A phenylalanine on a helix of bacterial arsenate reductase was the landmark of the site explored here, set among neighbouring helices, strands and loops. This enzyme was the target for a minibinder of 63 residues.

Target sequence: MDYIYHLANASLTLRIVEHLLRASSLPLAWMTVIHQIGGWVVKVRMNSTIEESAAEDLRAYLTELGIPHEPNIRLRMALWGLETGQSPVDVMRRYQVAVVSHGRPDRKEIEAFRSQFVMGLGYCPETLA

Starting binder: HLTDKELIEILEKRLTKKFQGKVKGITVRVEVASEKELEVILLLGGNPIVSLIISKEEARKLQ

Co-folded model of the target and the binder:
């Protein structure tokens, strides 16, 4: 069971990641955080089908913060590559996406990605806010 | 007063240097996106992996 959402910036991405990592009632398998041309994408994979009322609550929460995202073929292949064990560097090189984190993301990974650009630019662009 | 060309060169050099120590094979290109905006493109082995839109005005203030 997969949920794929587009997020406008890093802060919204962190809110989703941290919320889902703390939600012990959900059968979370992994999360993938991608930065690609156009913004942030988070994929959430569940180990099993969740109860319909819980699924509705989850979709309502995710839709409050972002937009359901329909991945193109390139992103789908990138996600499949990560999920079948290809390294993030190989996936980035092959499919032209930035893999920020795969598995159990943490704040440090997302903040490290953001800070590399902020320190080099001297300010924080909106999509990295 | 920096021209667009001068600003682009500064940003490409600074950002490329910043990323070289993180992942081997990283380069940065900066291109004009519009009258007010630049596109920053991070390449790994010649393939773009990141694209960001930034403000020319904000970038100039910091030079």
């Amino acid at each position: 069971m997969d949920y794929i959402y587009h997020l406008a910036n890093a802060s919204l991405t962190l809110r989703i990641v941290e919320h889902l990592l703390r939600a012990s009632s959900l059968p979370l398998a992994w999360m993938t955080v991608i930065h690609q041309i156009g913004g942030w994408v988070v994929k959430v994979r569940m180990n099993s089908t969740i109860e319909e009322s819980a699924a509705e609550d989850l979709r309502a929460y995710l839709t409050e913060l972002g937009i359901p995202h329909e991945p193109n073929i390139r992103l789908r292949m990138a996600l499949w590559g990560l999920e079948t064990g290809q390294s993030p560097v190989d996936v980035m090189r092959r499919y032209q996406v930035a893999v920020v984190s795969h598995g159990r993301p943490d704040r440090k990974e997302i903040e490290a990605f953001r800070s590399q650009f902020v320190m080099g630019l001297g300010y924080c662009p909106e999509t990295l806010a | 007063h920096l021209t667009d060309k001068e600003l682009i060169e500064i940003l490409e050099k600074r950002l490329t240097k910043k990323f070289q120590g993180k992942v081997k094979g990283i380069t940065v290109r900066v291109e004009v996106a519009s009258e007010k905006e630049l596109e920053v493109i991070l390449l790994l082995g010649g393939n773009p992996i990141v694209s960001l839109i930034i403000s020319k005005e904000e970038a100039r203030k910091l030079q």

Every structure and every effect on binding was computed, and none was measured. Each mutant was built on the best design so far, called the baseline, and compared with it. Mutated positions always belong to the binder, and the residues they touched belong to the target.

## Mutant 1: L15->S

L15 lay in the binder's first helix. Its contacts were unknown, because the starting design could not be placed reliably on the target. With serine, predicted binding was essentially unchanged, and the starting design remained the baseline. The mutant had no dependable placement either, so the comparison said little about this position.

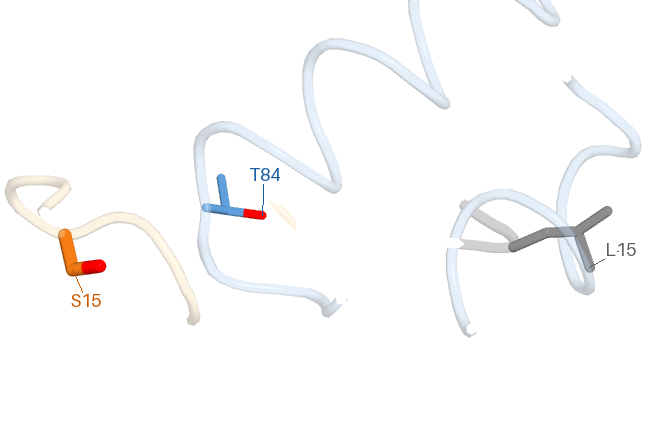
L15->S near target T84, with the old binder laid onto the new pose; the old side chain is gray, the new one orange and target residues blue. These views use one predicted model apiece and draw its polar contacts as dashes; the discussion ignores those that don't recur across predictions.

## Mutant 2: K18->I + P48->N

These mutations replaced a lysine in the first helix and a proline in the third strand, neither with assignable contacts. The modelled interface improved greatly, and the pair entered the baseline.

I18 rested against target Q116 and M119, while N48 only grazed Q96. Isoleucine may have supplied a useful nonpolar surface, and removing proline, which lacks a backbone NH, may have regularized the strand. Their separate shares were not established.

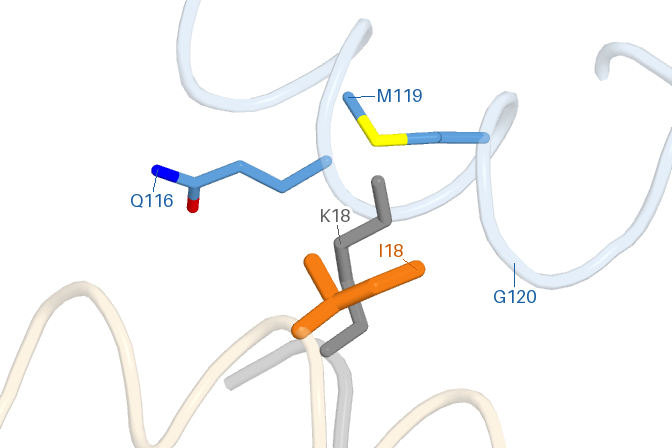
K18->I with target Q116, M119 and G120.

## Mutant 3: N48->E

N48, at the fringe of the interface by target Q96, became glutamate. The mutation was predicted to be deleterious. E48 brushed Q96 just as lightly, but binder L52 lost its packing on target H35. The charged side chain may have shifted the strand, though its own contacts offered no explanation.

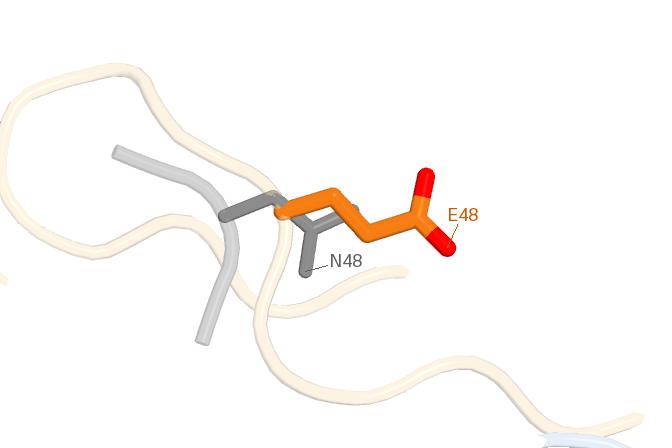
N48->E, with no target residue near enough to be drawn.

## Mutant 4: F19->Y

F19, in the first helix, packed against target Q116 and the landmark F117. Adding a hydroxyl to its ring sharply reduced predicted binding, and the binder no longer had a trustworthy pose. The hydroxyl probably found neither room nor a hydrogen-bond partner to offset its burial.

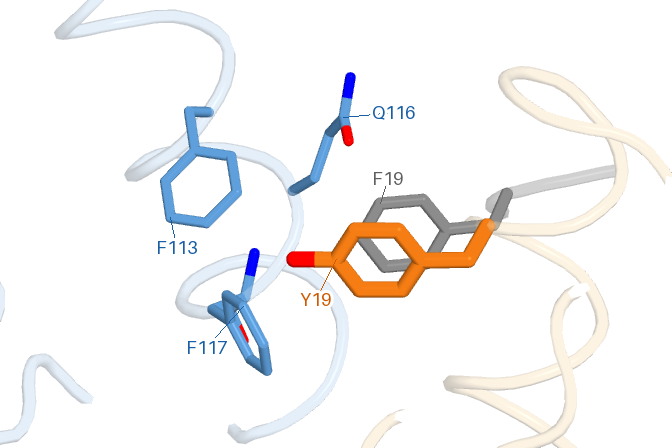
F19->Y with target F113, Q116 and F117.

## Mutant 5: L62->A

Near the end of the second helix, L62 leaned on target G122. When it was trimmed to alanine, the modelled interface improved, and the mutation was carried forward.

A62 touched both G122 and Y123, and binder Q63 gained a hydrogen bond to the backbone of target L121, although binder I54 parted from Y123. The smaller side chain plausibly let the helix settle closer to this target loop.

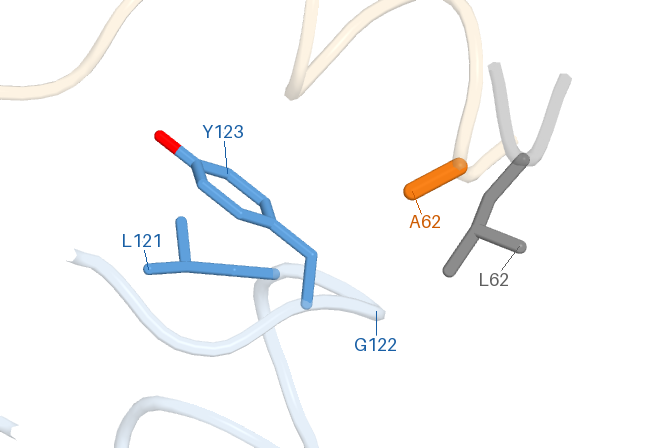
L62->A with target L121, G122 and Y123.

## Mutant 6: N48->P + L52->V + A62->K

In the baseline, N48 skimmed target Q96, L52 in the third strand packed against F117, P125 and L128, and A62 met G122 and Y123. Changing all three was predicted to be strongly deleterious.

P48 and V52 kept the same partners, but K62 reached only G122. Binder L15 lost target F117, and binder Q63 lost its hydrogen bond to L121. A long side chain at 62 may have undone the close approach, and proline may have strained the strand, but no single mutation could be blamed.

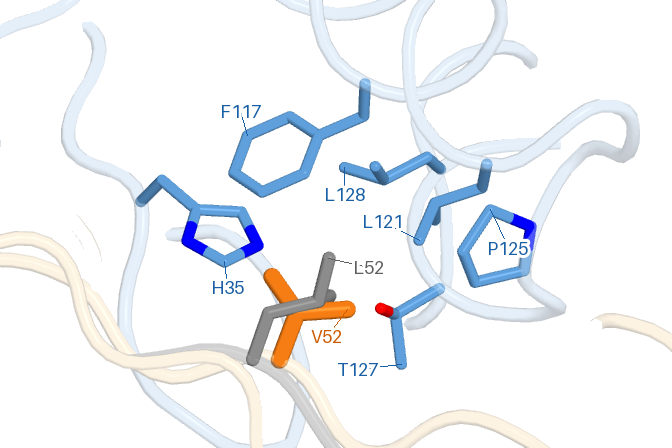
L52->V with target H35, F117, L121, P125, T127 and L128.

## Mutant 7: F19->L

Leucine replaced the ring of F19, which lay against target Q116 and F117. Predicted binding was reduced. L19 retained both partners, and binder N47 even gained a hydrogen bond to target Q96, so the contacts alone did not account for the loss. A flat ring may simply have filled the space better than a branched chain.

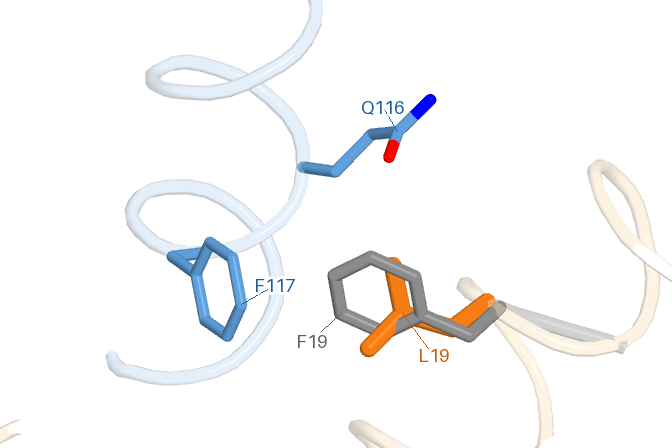
F19->L with target Q116 and F117.

## Mutant 8: I53->A

I53, in the third strand, covered target I37. The modelled interface deteriorated on its replacement by alanine. A53 made no lasting contact with the target, suggesting that a methyl group was too short to reach this hydrophobic loop residue.

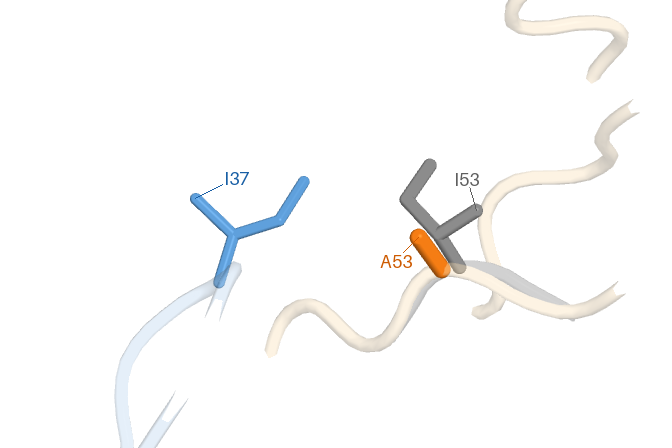
I53->A with target I37.

## Mutant 9: V50->A

On the same strand, V50 nestled among target A98, F113 and F117. Alanine here was predicted to be deleterious. It kept only a faint contact with A98, and binder S55 lost its backbone hydrogen bond to target Y123. Removing a beta-branched residue, a type that favors strands, probably cost both packing and backbone alignment.

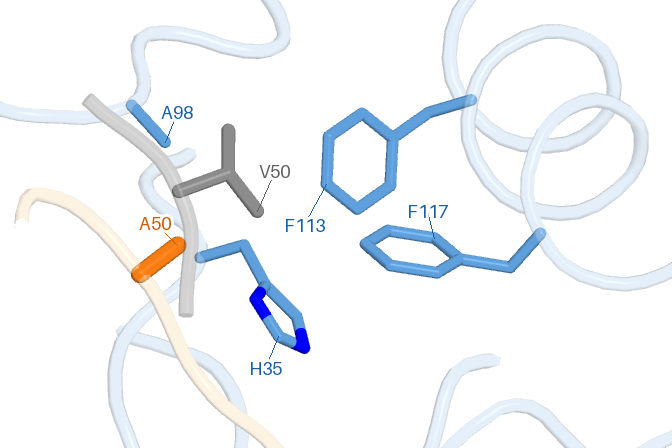
V50->A with target H35, A98, F113 and F117.

## Mutant 10: L52->A

L52, which bridged target F117, P125 and L128, was shortened to alanine. Predicted binding was greatly reduced. A52 merely grazed I37 and F117. Binder V50 exchanged F113 and F117 for target H35, and binder L15 also lost F117. The likely cause was a cavity that loosened the surrounding hydrophobic cluster.

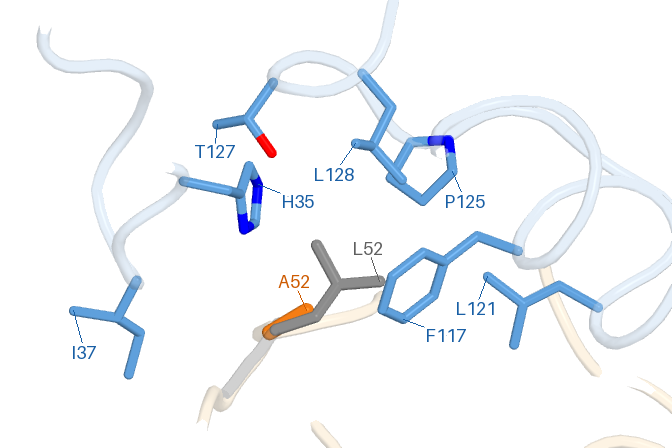
L52->A with target H35, I37, F117, L121, P125, T127 and L128.

## Mutant 11: L42->Y

From the second strand, L42 reached target F117. With tyrosine in its place, the modelled interface deteriorated severely. Y42 found no stable partner on the target, and a new hydrogen bond from binder N47 to target Q96 did not compensate. The larger, polar-tipped ring apparently could not occupy the leucine's space.

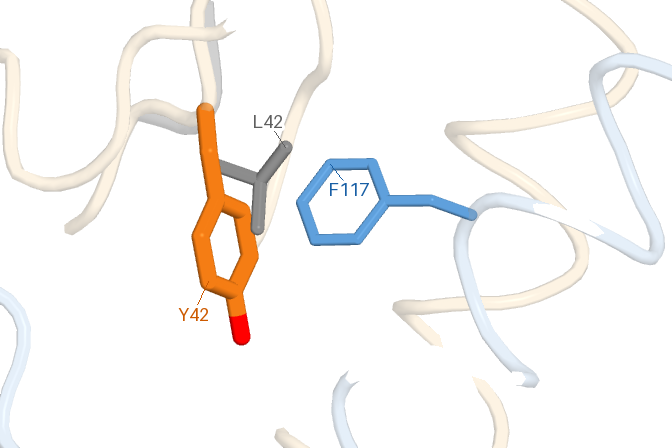
L42->Y with target F117.

## Mutant 12: K22->W

K22, at the end of the first helix, made only glancing contact with target Q116. Tryptophan was predicted to be beneficial and joined the baseline.

W22 packed against target M92 and F113, and binder V23 gained V89. The broad indole ring probably covered nonpolar surface that lysine had left exposed. This seemed to outweigh the lost contacts of binder L15 with F117 and binder V50 with A98.

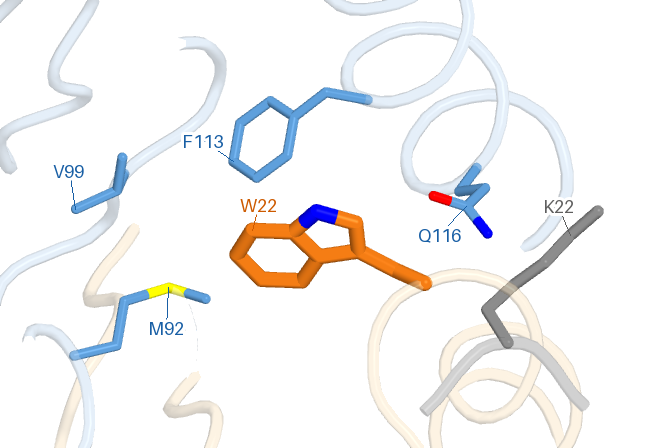
K22->W with target M92, V99, F113 and Q116.

## Mutant 13: F19->R

F19, still against target Q116 and F117, was exchanged for arginine. The result was a reduction in predicted binding. R19 kept that packing and donated hydrogen bonds to Q116 and the backbone of F113, while binder L15 regained F117. Those bonds presumably did not repay the cost of losing the ring and partly burying a charge.

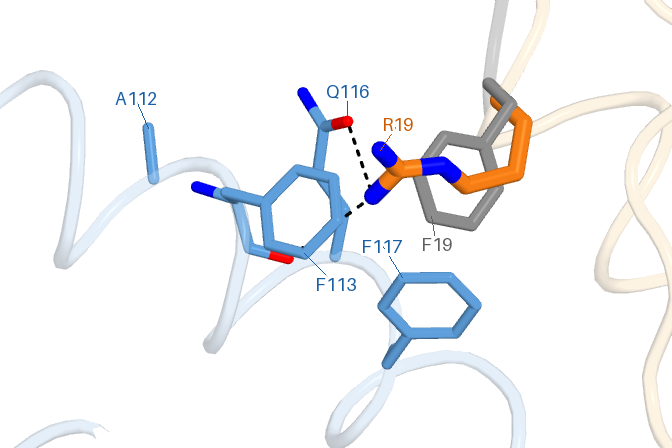
F19->R with target A112, F113, Q116 and F117.

## Mutant 14: L15->E

In this baseline, L15 lay over target G120. Glutamate was predicted to be highly deleterious, leaving no reliable binding pose. Glycine offers no side chain to pair with a carboxylate, so the charge was probably stranded against the target helix. Serine may have looked harmless earlier only because there was no well-defined interface to lose.

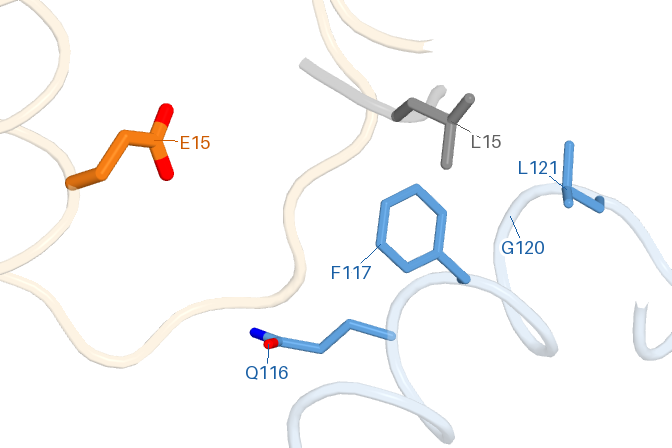
L15->E, laid onto the earlier design's pose, with target Q116, F117, G120 and L121.

## Mutant 15: V50->T + L52->V + I54->A

These mutations ran along one face of the third strand. V50 had touched target F113 and F117, L52 had met F117, P125 and L128, and I54 had rested on L121. Predicted binding was improved, and all three were carried forward.

T50 formed hydrogen bonds to the side chain and backbone of target H35 and packed against H35 and A98. V52 held the leucine's partners, and A54 touched L121 and Y123. Binder V40, L44 and I49 gained packing on target F117, M92 and Q96, respectively. In exchange, binder S51 left I37, and binder N47 and Q63 lost hydrogen bonds to the target backbone.

Threonine keeps valine's branched shape while adding a hydroxyl, and its smaller neighbours may have let the sheet sit closer. The gain could only be assigned to the set.

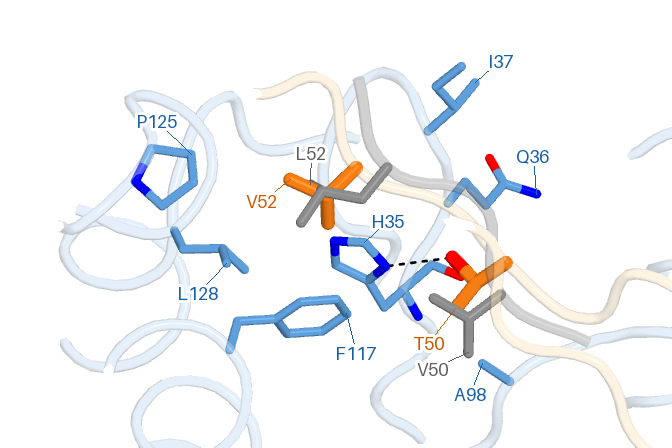
L52->V and V50->T with target H35, Q36, I37, A98, F117, P125 and L128.

## Mutant 16: W22->L + L42->W + A54->G

Before these mutations, W22 covered target M92 and F113, L42 touched F117, and A54 met L121 and Y123. The modelled interface deteriorated markedly.

L22 reached only Q116, W42 spread across A98, F113 and F117, and G54 hardly touched Y123. Binder Q63 regained its hydrogen bond to L121, but binder V23 lost V89, I53 lost I37, and I49 lost its backbone pairing with A98. Bulk at 42 may have wedged the surfaces apart, though either smaller residue could also have been responsible.

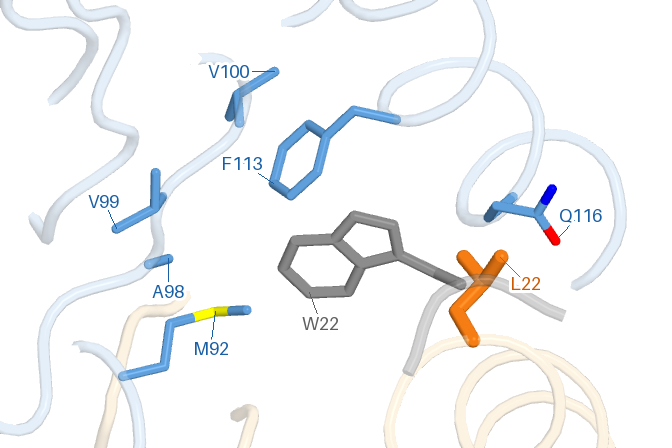
W22->L with target M92, A98, V99, V100, F113 and Q116.

## Mutant 17: I53->V

I53, lying on target I37, was shortened by one carbon. This was predicted to be neutral, and the baseline kept isoleucine. V53 still reached I37, unlike the earlier alanine, so a branched nonpolar side chain of either size appeared sufficient.

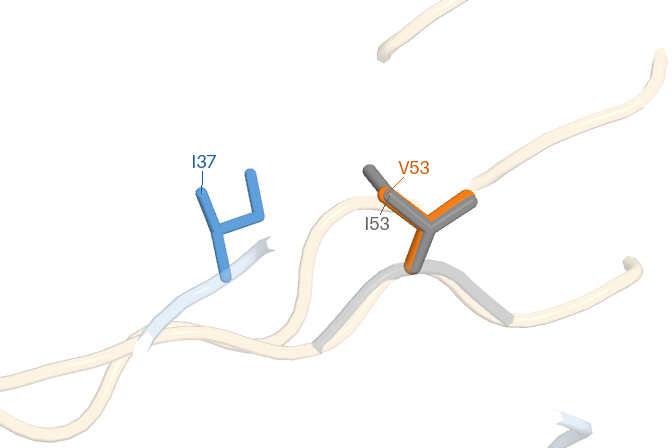
I53->V with target I37.

## The final design and what the target favored

The best design was mutant 15, which carried K18->I + K22->W + P48->N + V50->T + L52->V + I54->A + L62->A. Its predicted binding was greatly improved over the start, and its interface was modelled with confidence.

Final binder: HLTDKELIEILEKRLTKIFQGWVKGITVRVEVASEKELEVILLLGGNNITSVIASKEEARKAQ

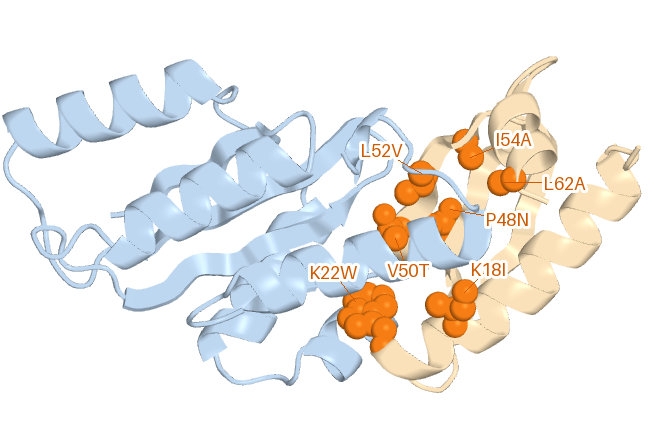
The whole final complex, with the target pale blue, the binder pale orange and side chains that differ from the start as orange spheres.

The predictions favored a closely fitted hydrophobic cluster around target F117, built from binder F19, V40, L42 and V52. Phenylalanine was preferred at 19 and leucine at 42, while 52 accepted leucine or, in suitable company, valine. Along the first helix, the best model placed L15 on target G120, I18 on Q116 and M119, and a large aromatic residue at 22 over M92 and F113.

In the third strand, backbone hydrogen bonds tied binder I49 to target A98 and binder S55 to target Y123. Between them, the predictions favored a beta-branched residue at 50, with threonine able to bond to target H35, and isoleucine or valine at 53. Alanine suited position 62 beside the target loop, and also 54 as part of a combined change.

The choices to avoid, by these predictions, were charge at 15 or 19, tyrosine or leucine at 19, bulky rings at 42, glutamate and possibly proline at 48, and alanine at 50, 52 or 53. Added hydrogen bonds appeared to help only when the nonpolar fit around F117 was preserved.